The starting design was an 80-residue minibinder that laid two helices across a mostly loop-built surface of its target, a glycosyltransferase family 1 protein from Flavobacterium.

Target: MKSIVFDIRNYDTNVPMDDYDIICVEEIQNKYDTVACSFVTADVVDRIRLHRVKIKFEWLDSATNLTVDNFLFVQESNMLFFNSPYQWGVIDIANKILKRREDAFYLPTIYRYDNFILVHDELYAESVKYNGERIDNVPIDPPYEMKEYEDRIEYNSPVYGHHILKTC

Starting design: MTEREKKLEALYAVTGFRPRNLGKKMERAERFRARLEAAGGGEKAESLKALLRKAQKKVRIVATFIARSFSIEYSKIMAL

The binder's R28, R31 and K54 formed salt bridges with an acidic patch made of the target's E26, E27, D61 and D103. Binder F32 and L51 covered target L60, while binder K25, I61 and V62 gathered around target F105. All structures and outcomes here are computed predictions, untested by experiment.

## Mutant 1: R28H

R28H ranked worse than the starting design. In helix 1, arginine had paired with the target's E26 and D61 and leaned on its Y86. Histidine, shorter and mostly uncharged, probably could not bridge those acids, and the binder had no reliable placement.

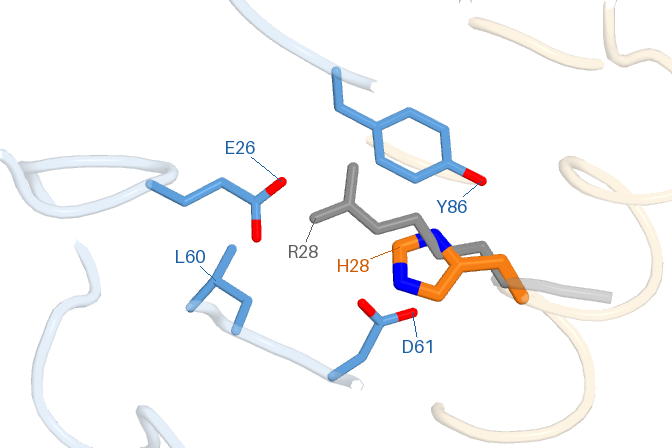
R28H overlaid on the earlier pose near target E26, D61 and Y86, with the old side chain gray, the new one orange and target residues blue. Only one of the repeated predictions is pictured each time, with dashes for its possible hydrogen bonds; the text follows the consensus of the predictions, so the two can differ.

## Mutant 2: R28I and L48N

This pair underperformed in silico, and the binding mode became uncertain. Isoleucine could not replace arginine's salt bridges, the likelier cause, since L48 in helix 2 had made no consistent target contact.

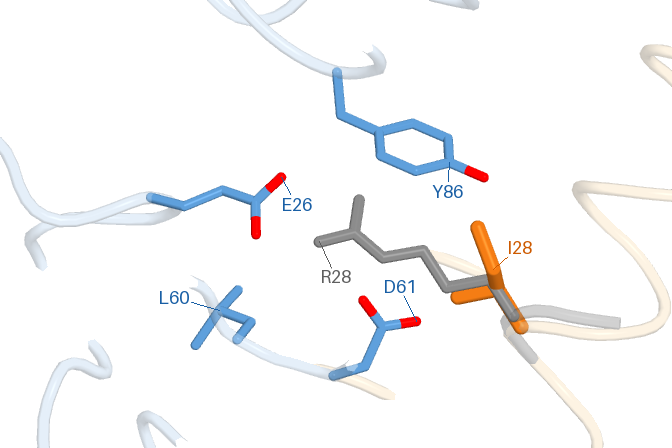
R28I overlaid on the earlier pose near target E26, D61 and Y86.

## Mutant 3: K25I

K25I was expected to enhance affinity greatly and became the current lead. This helix 1 lysine had touched target F105, hydrogen-bonded to its backbone and paired with target E122. Isoleucine gave up the polar bonds and nestled against target F105 and Y106, suggesting that these rings favored a compact hydrophobic neighbor. Binder K58 also gained a salt bridge to target D103.

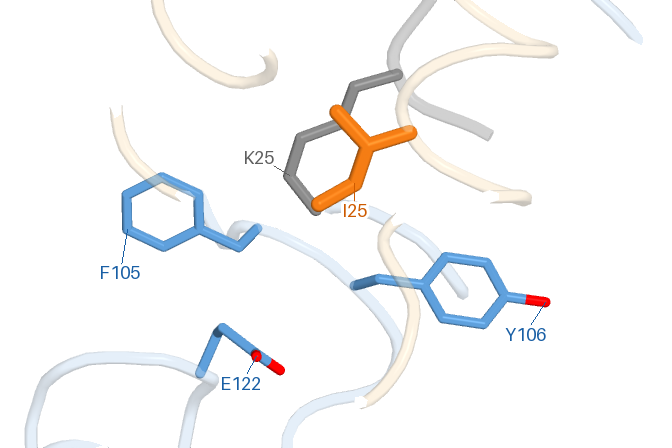
K25I beside target F105, Y106 and E122.

## Mutant 4: R28W and S47E

The predicted effect was strongly negative, with no dependable pose. Tryptophan removed the charge that had engaged target E26 and D61. Glutamate replaced a helix 2 serine lying against target Y32, possibly adding repulsion from the target's nearby D33.

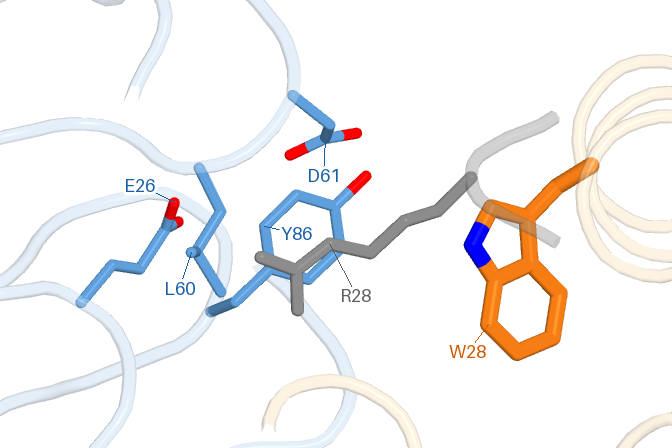
R28W overlaid on the earlier pose near target E26, D61 and Y86.

## Mutant 5: E43Q

E43Q ranked far worse, and the complex could not be modelled with confidence. The helix 2 glutamate had only grazed target K31. Neutralizing it may have removed a favorable charge, but so faint a contact did not explain so large a loss.

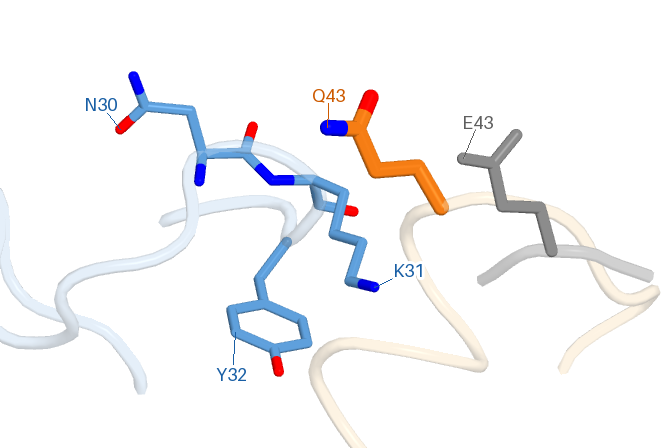
E43Q overlaid on the earlier pose near target N30, K31 and Y32.

## Mutant 6: V14L and F65H

Together these mutations outperformed the current lead in silico and replaced it. In helix 2, histidine kept phenylalanine's contacts with target L123, V159 and Y160, lost the one with D141, and added a hydrogen bond to Y160. A polar ring plausibly suited this partly polar site. Position 14 in helix 1 had no lasting target contact before or after, though neither mutation was tested alone.

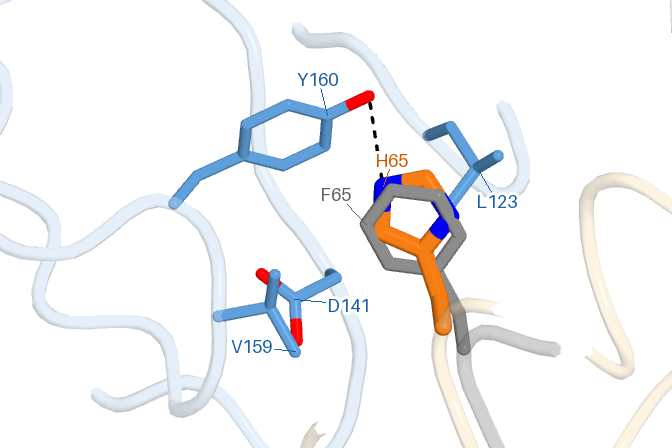
F65H among target L123, D141, V159 and Y160.

## Mutant 7: K24E and L51V

This combination was predicted to be highly deleterious. In helix 1, glutamate kept lysine's contact with target Y106 and added a hydrogen bond. In helix 2, leucine had rested on target N30, D33 and L60, whereas the shorter valine merely brushed target I28 and Y32. That lost packing may have been responsible, and binder I25 also slipped off target F105.

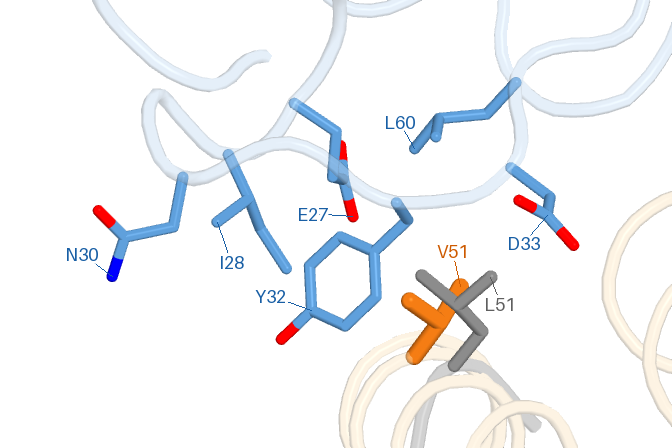
L51V near target I28, N30, Y32, D33 and L60.

## Mutant 8: K24H

K24H was predicted to be neutral and was not kept. Histidine lay against target Y106 as lysine had, and also hydrogen-bonded to it. The new bond apparently offered little net benefit.

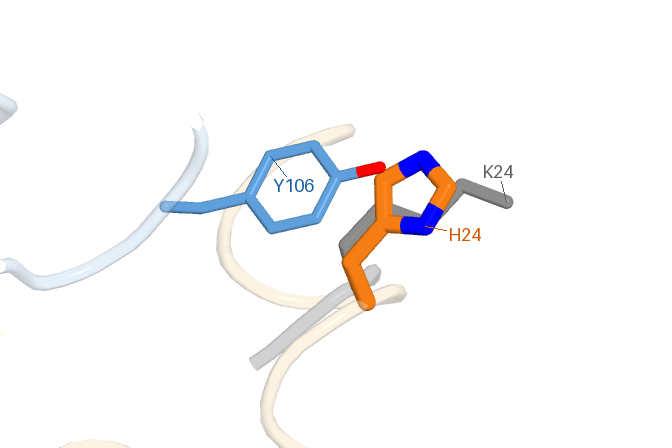
K24H beside target Y106.

## Mutant 9: F32Y

F32Y was expected to reduce affinity sharply, and the binder's placement became doubtful. This helix 1 phenylalanine had covered target L60. Tyrosine adds only a hydroxyl, which may have been crowded or buried without a partner.

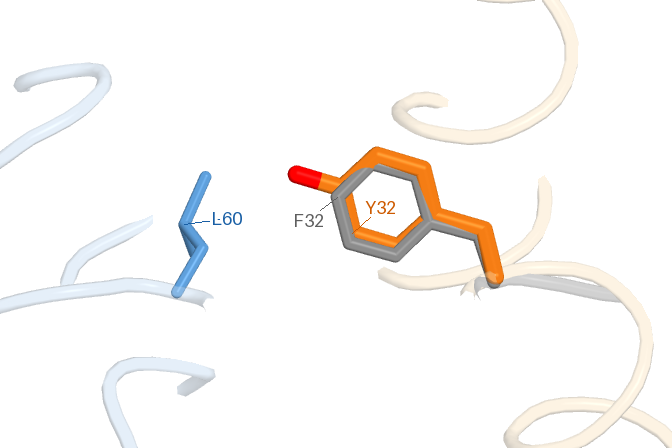
F32Y overlaid on the earlier pose near target L60.

## Mutant 10: N21K and R68F

The pair ranked about level with the current lead, which stayed. At position 21 in helix 1, a hydrogen bond to target E122 became a salt bridge, and contact with target Y106 persisted. In helix 2, phenylalanine met target V159 just as arginine had. Any gain may have been offset by binder I25 leaving target F105.

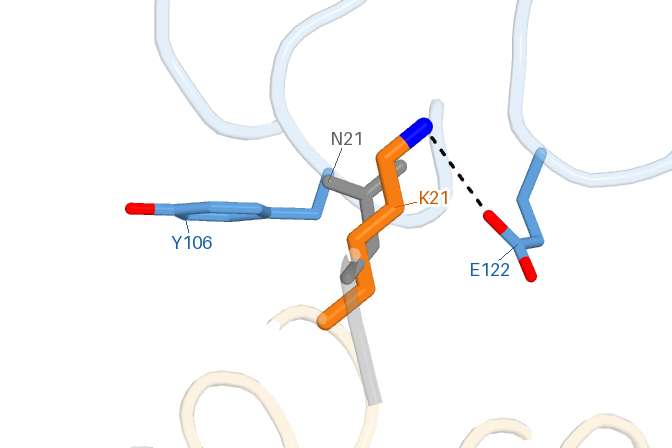
N21K beside target Y106 and E122.

## Mutant 11: I25V, A50G, I61K and R68W

These mutations had a negative predicted effect. Valine scarcely reached target F105, which isoleucine had contacted, and glycine lost alanine's slight touch on target N30. Binder K61 retained target F105 and added L123, but brought charge to a hydrophobic patch, while W68 stayed on target V159. Binder K54 also lost its salt bridge to target D103. No single cause could be separated.

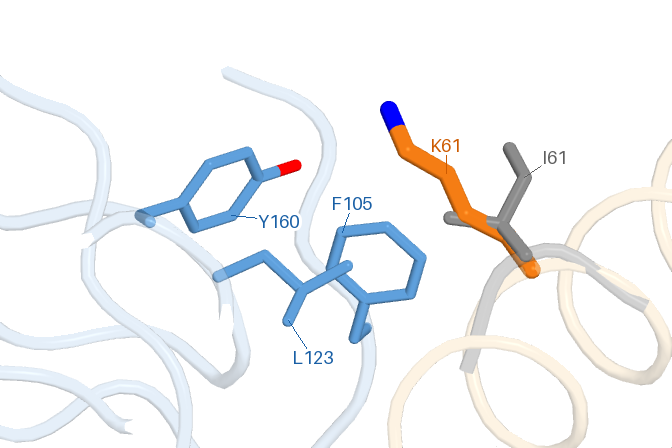
I61K near target F105, L123 and Y160.

## Mutant 12: R28E, R35L, S47N and L51G

This mutant underperformed badly in silico and yielded no trustworthy pose. R28E reversed the charge facing target E26 and D61, and R35L removed a helix 1 side chain that had hydrogen-bonded to the backbone of target D33 and L60. S47N altered a hydrogen-bond partner of target N30 and D33, while L51G stripped away the leucine lying on them and on L60. Any of these could have contributed.

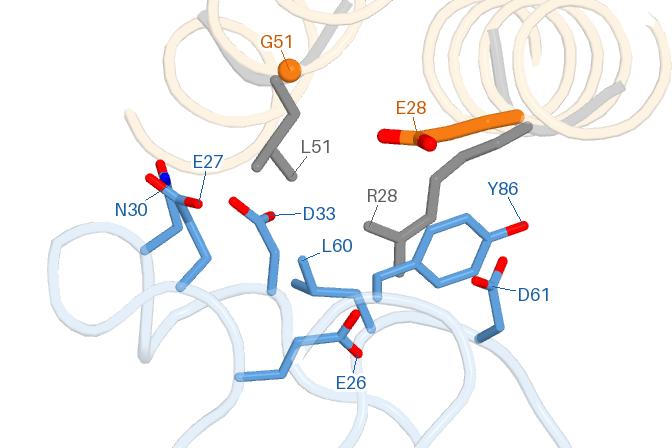
R28E and L51G overlaid on the earlier pose near target E26, N30, D33, L60 and D61.

## Mutant 13: K24I and R35E

A large drop in affinity was predicted, and the docking was uncertain. Isoleucine replaced the lysine against target Y106. The likelier problem was glutamate, which could not donate arginine's hydrogen bonds to the target backbone and brought negative charge toward target D33.

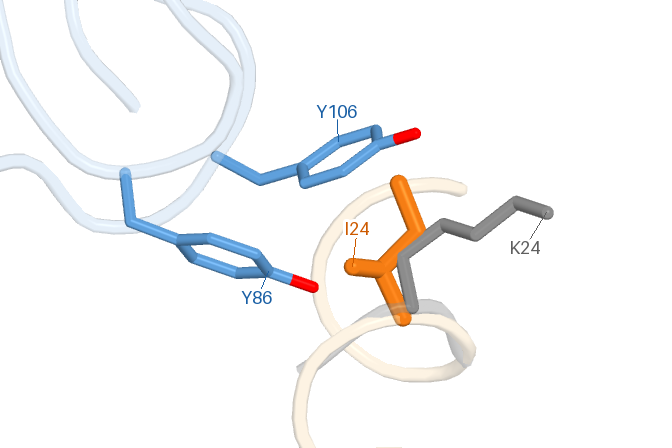
K24I overlaid on the earlier pose near target Y86 and Y106.

## Mutant 14: F17L, F32Y, R35A and K54L

The set ranked far worse, without a credible binding mode. F17L shrank a helix 1 side chain touching target P143, R35A removed hydrogen bonds to the target backbone, and K54L removed the charge paired with target E27 and D103. F32Y had been very damaging alone, so the others' share was unknown.

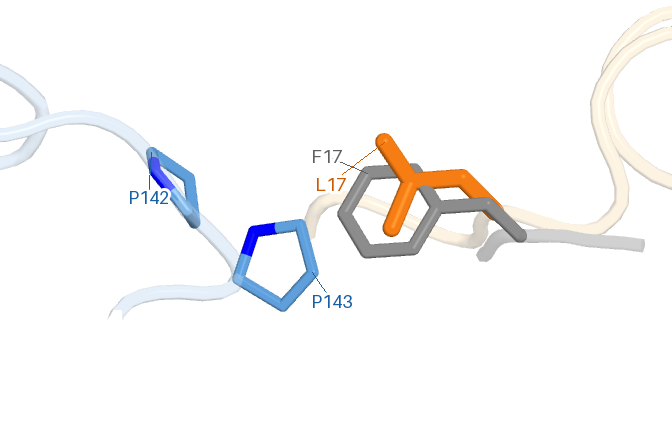
F17L overlaid on the earlier pose near target P142 and P143.

## Mutant 15: I25Y

The predicted effect of I25Y was severely negative, leaving the pose unresolved. Isoleucine had fitted against target F105, where the larger, hydroxyl-bearing ring was probably too bulky.

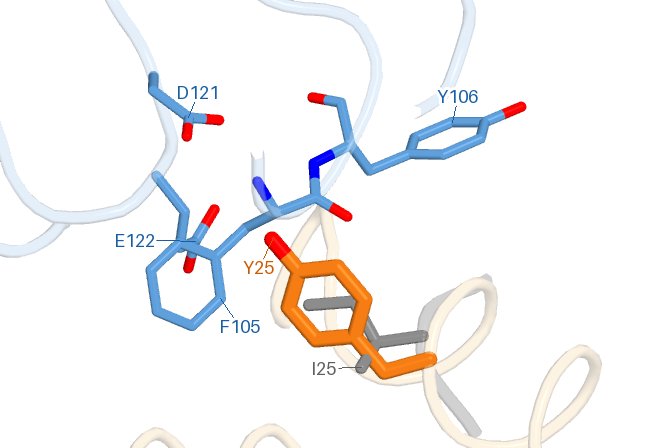
I25Y overlaid on the earlier pose near target F105, Y106 and E122.

## Mutant 16: P19L, K24H, S47R and R68L

These mutations were predicted to be strongly beneficial and became the current lead. Arginine at 47 exchanged serine's hydrogen bonds for a salt bridge with target D33 and a backbone hydrogen bond with target N30. Binder H24 kept target Y106 and added a backbone hydrogen bond with target Y86, while L68 still met target V159.

Position 19 had no stable target contact either way, but replacing proline may have regularized helix 1. Nearby, binder L14 reached target P142 and P143 and binder R18 paired with target E122, although binder F17 and I25 left target P143 and F105, respectively. K24H alone had been neutral, and no single mutation could be credited.

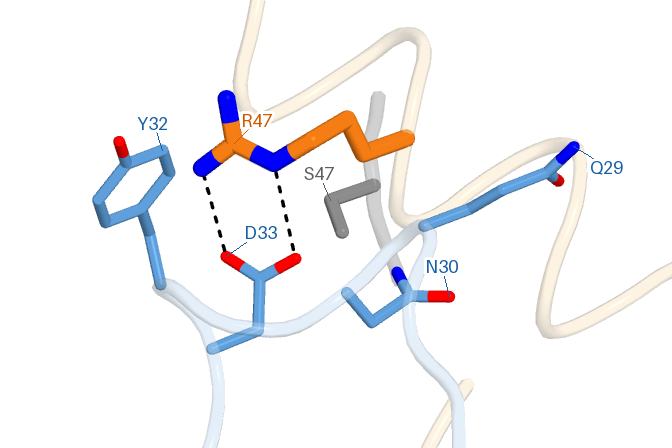
S47R beside target N30, Y32 and D33.

## What the predictions favored

The best design overall was mutant 16, carrying V14L, P19L, K24H, K25I, S47R, F65H and R68L. It ranked far better than the start, with a confidently predicted interface.

Final design: MTEREKKLEALYALTGFRLRNLGHIMERAERFRARLEAAGGGEKAERLKALLRKAQKKVRIVATHIALSFSIEYSKIMAL

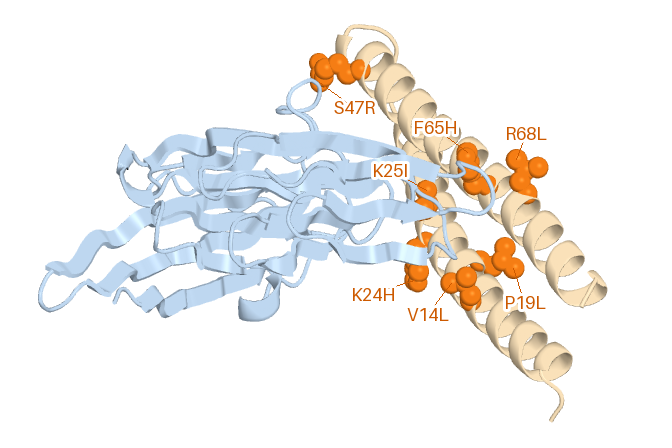
The final complex, with the target pale blue, the binder pale orange and side chains that differ from the start as orange spheres.

The predictions favored long, positive side chains facing the target's acids, most clearly R28 against E26 and D61. Binder R31, R47, K54 and K58 extended that pattern, and R35 anchored the target backbone. They also favored well-fitted hydrophobic residues: isoleucine at 25 beside target Y106, and F32 and L51 over target L60. Histidine at 65 appeared to suit target Y160, while positions 24 and 68 tolerated some variety.

The changes to avoid were replacing R28, placing tyrosine at 25 or 32, and neutralizing E43. On weaker evidence from combined mutations, the predictions also argued against replacing R35 or shortening L51.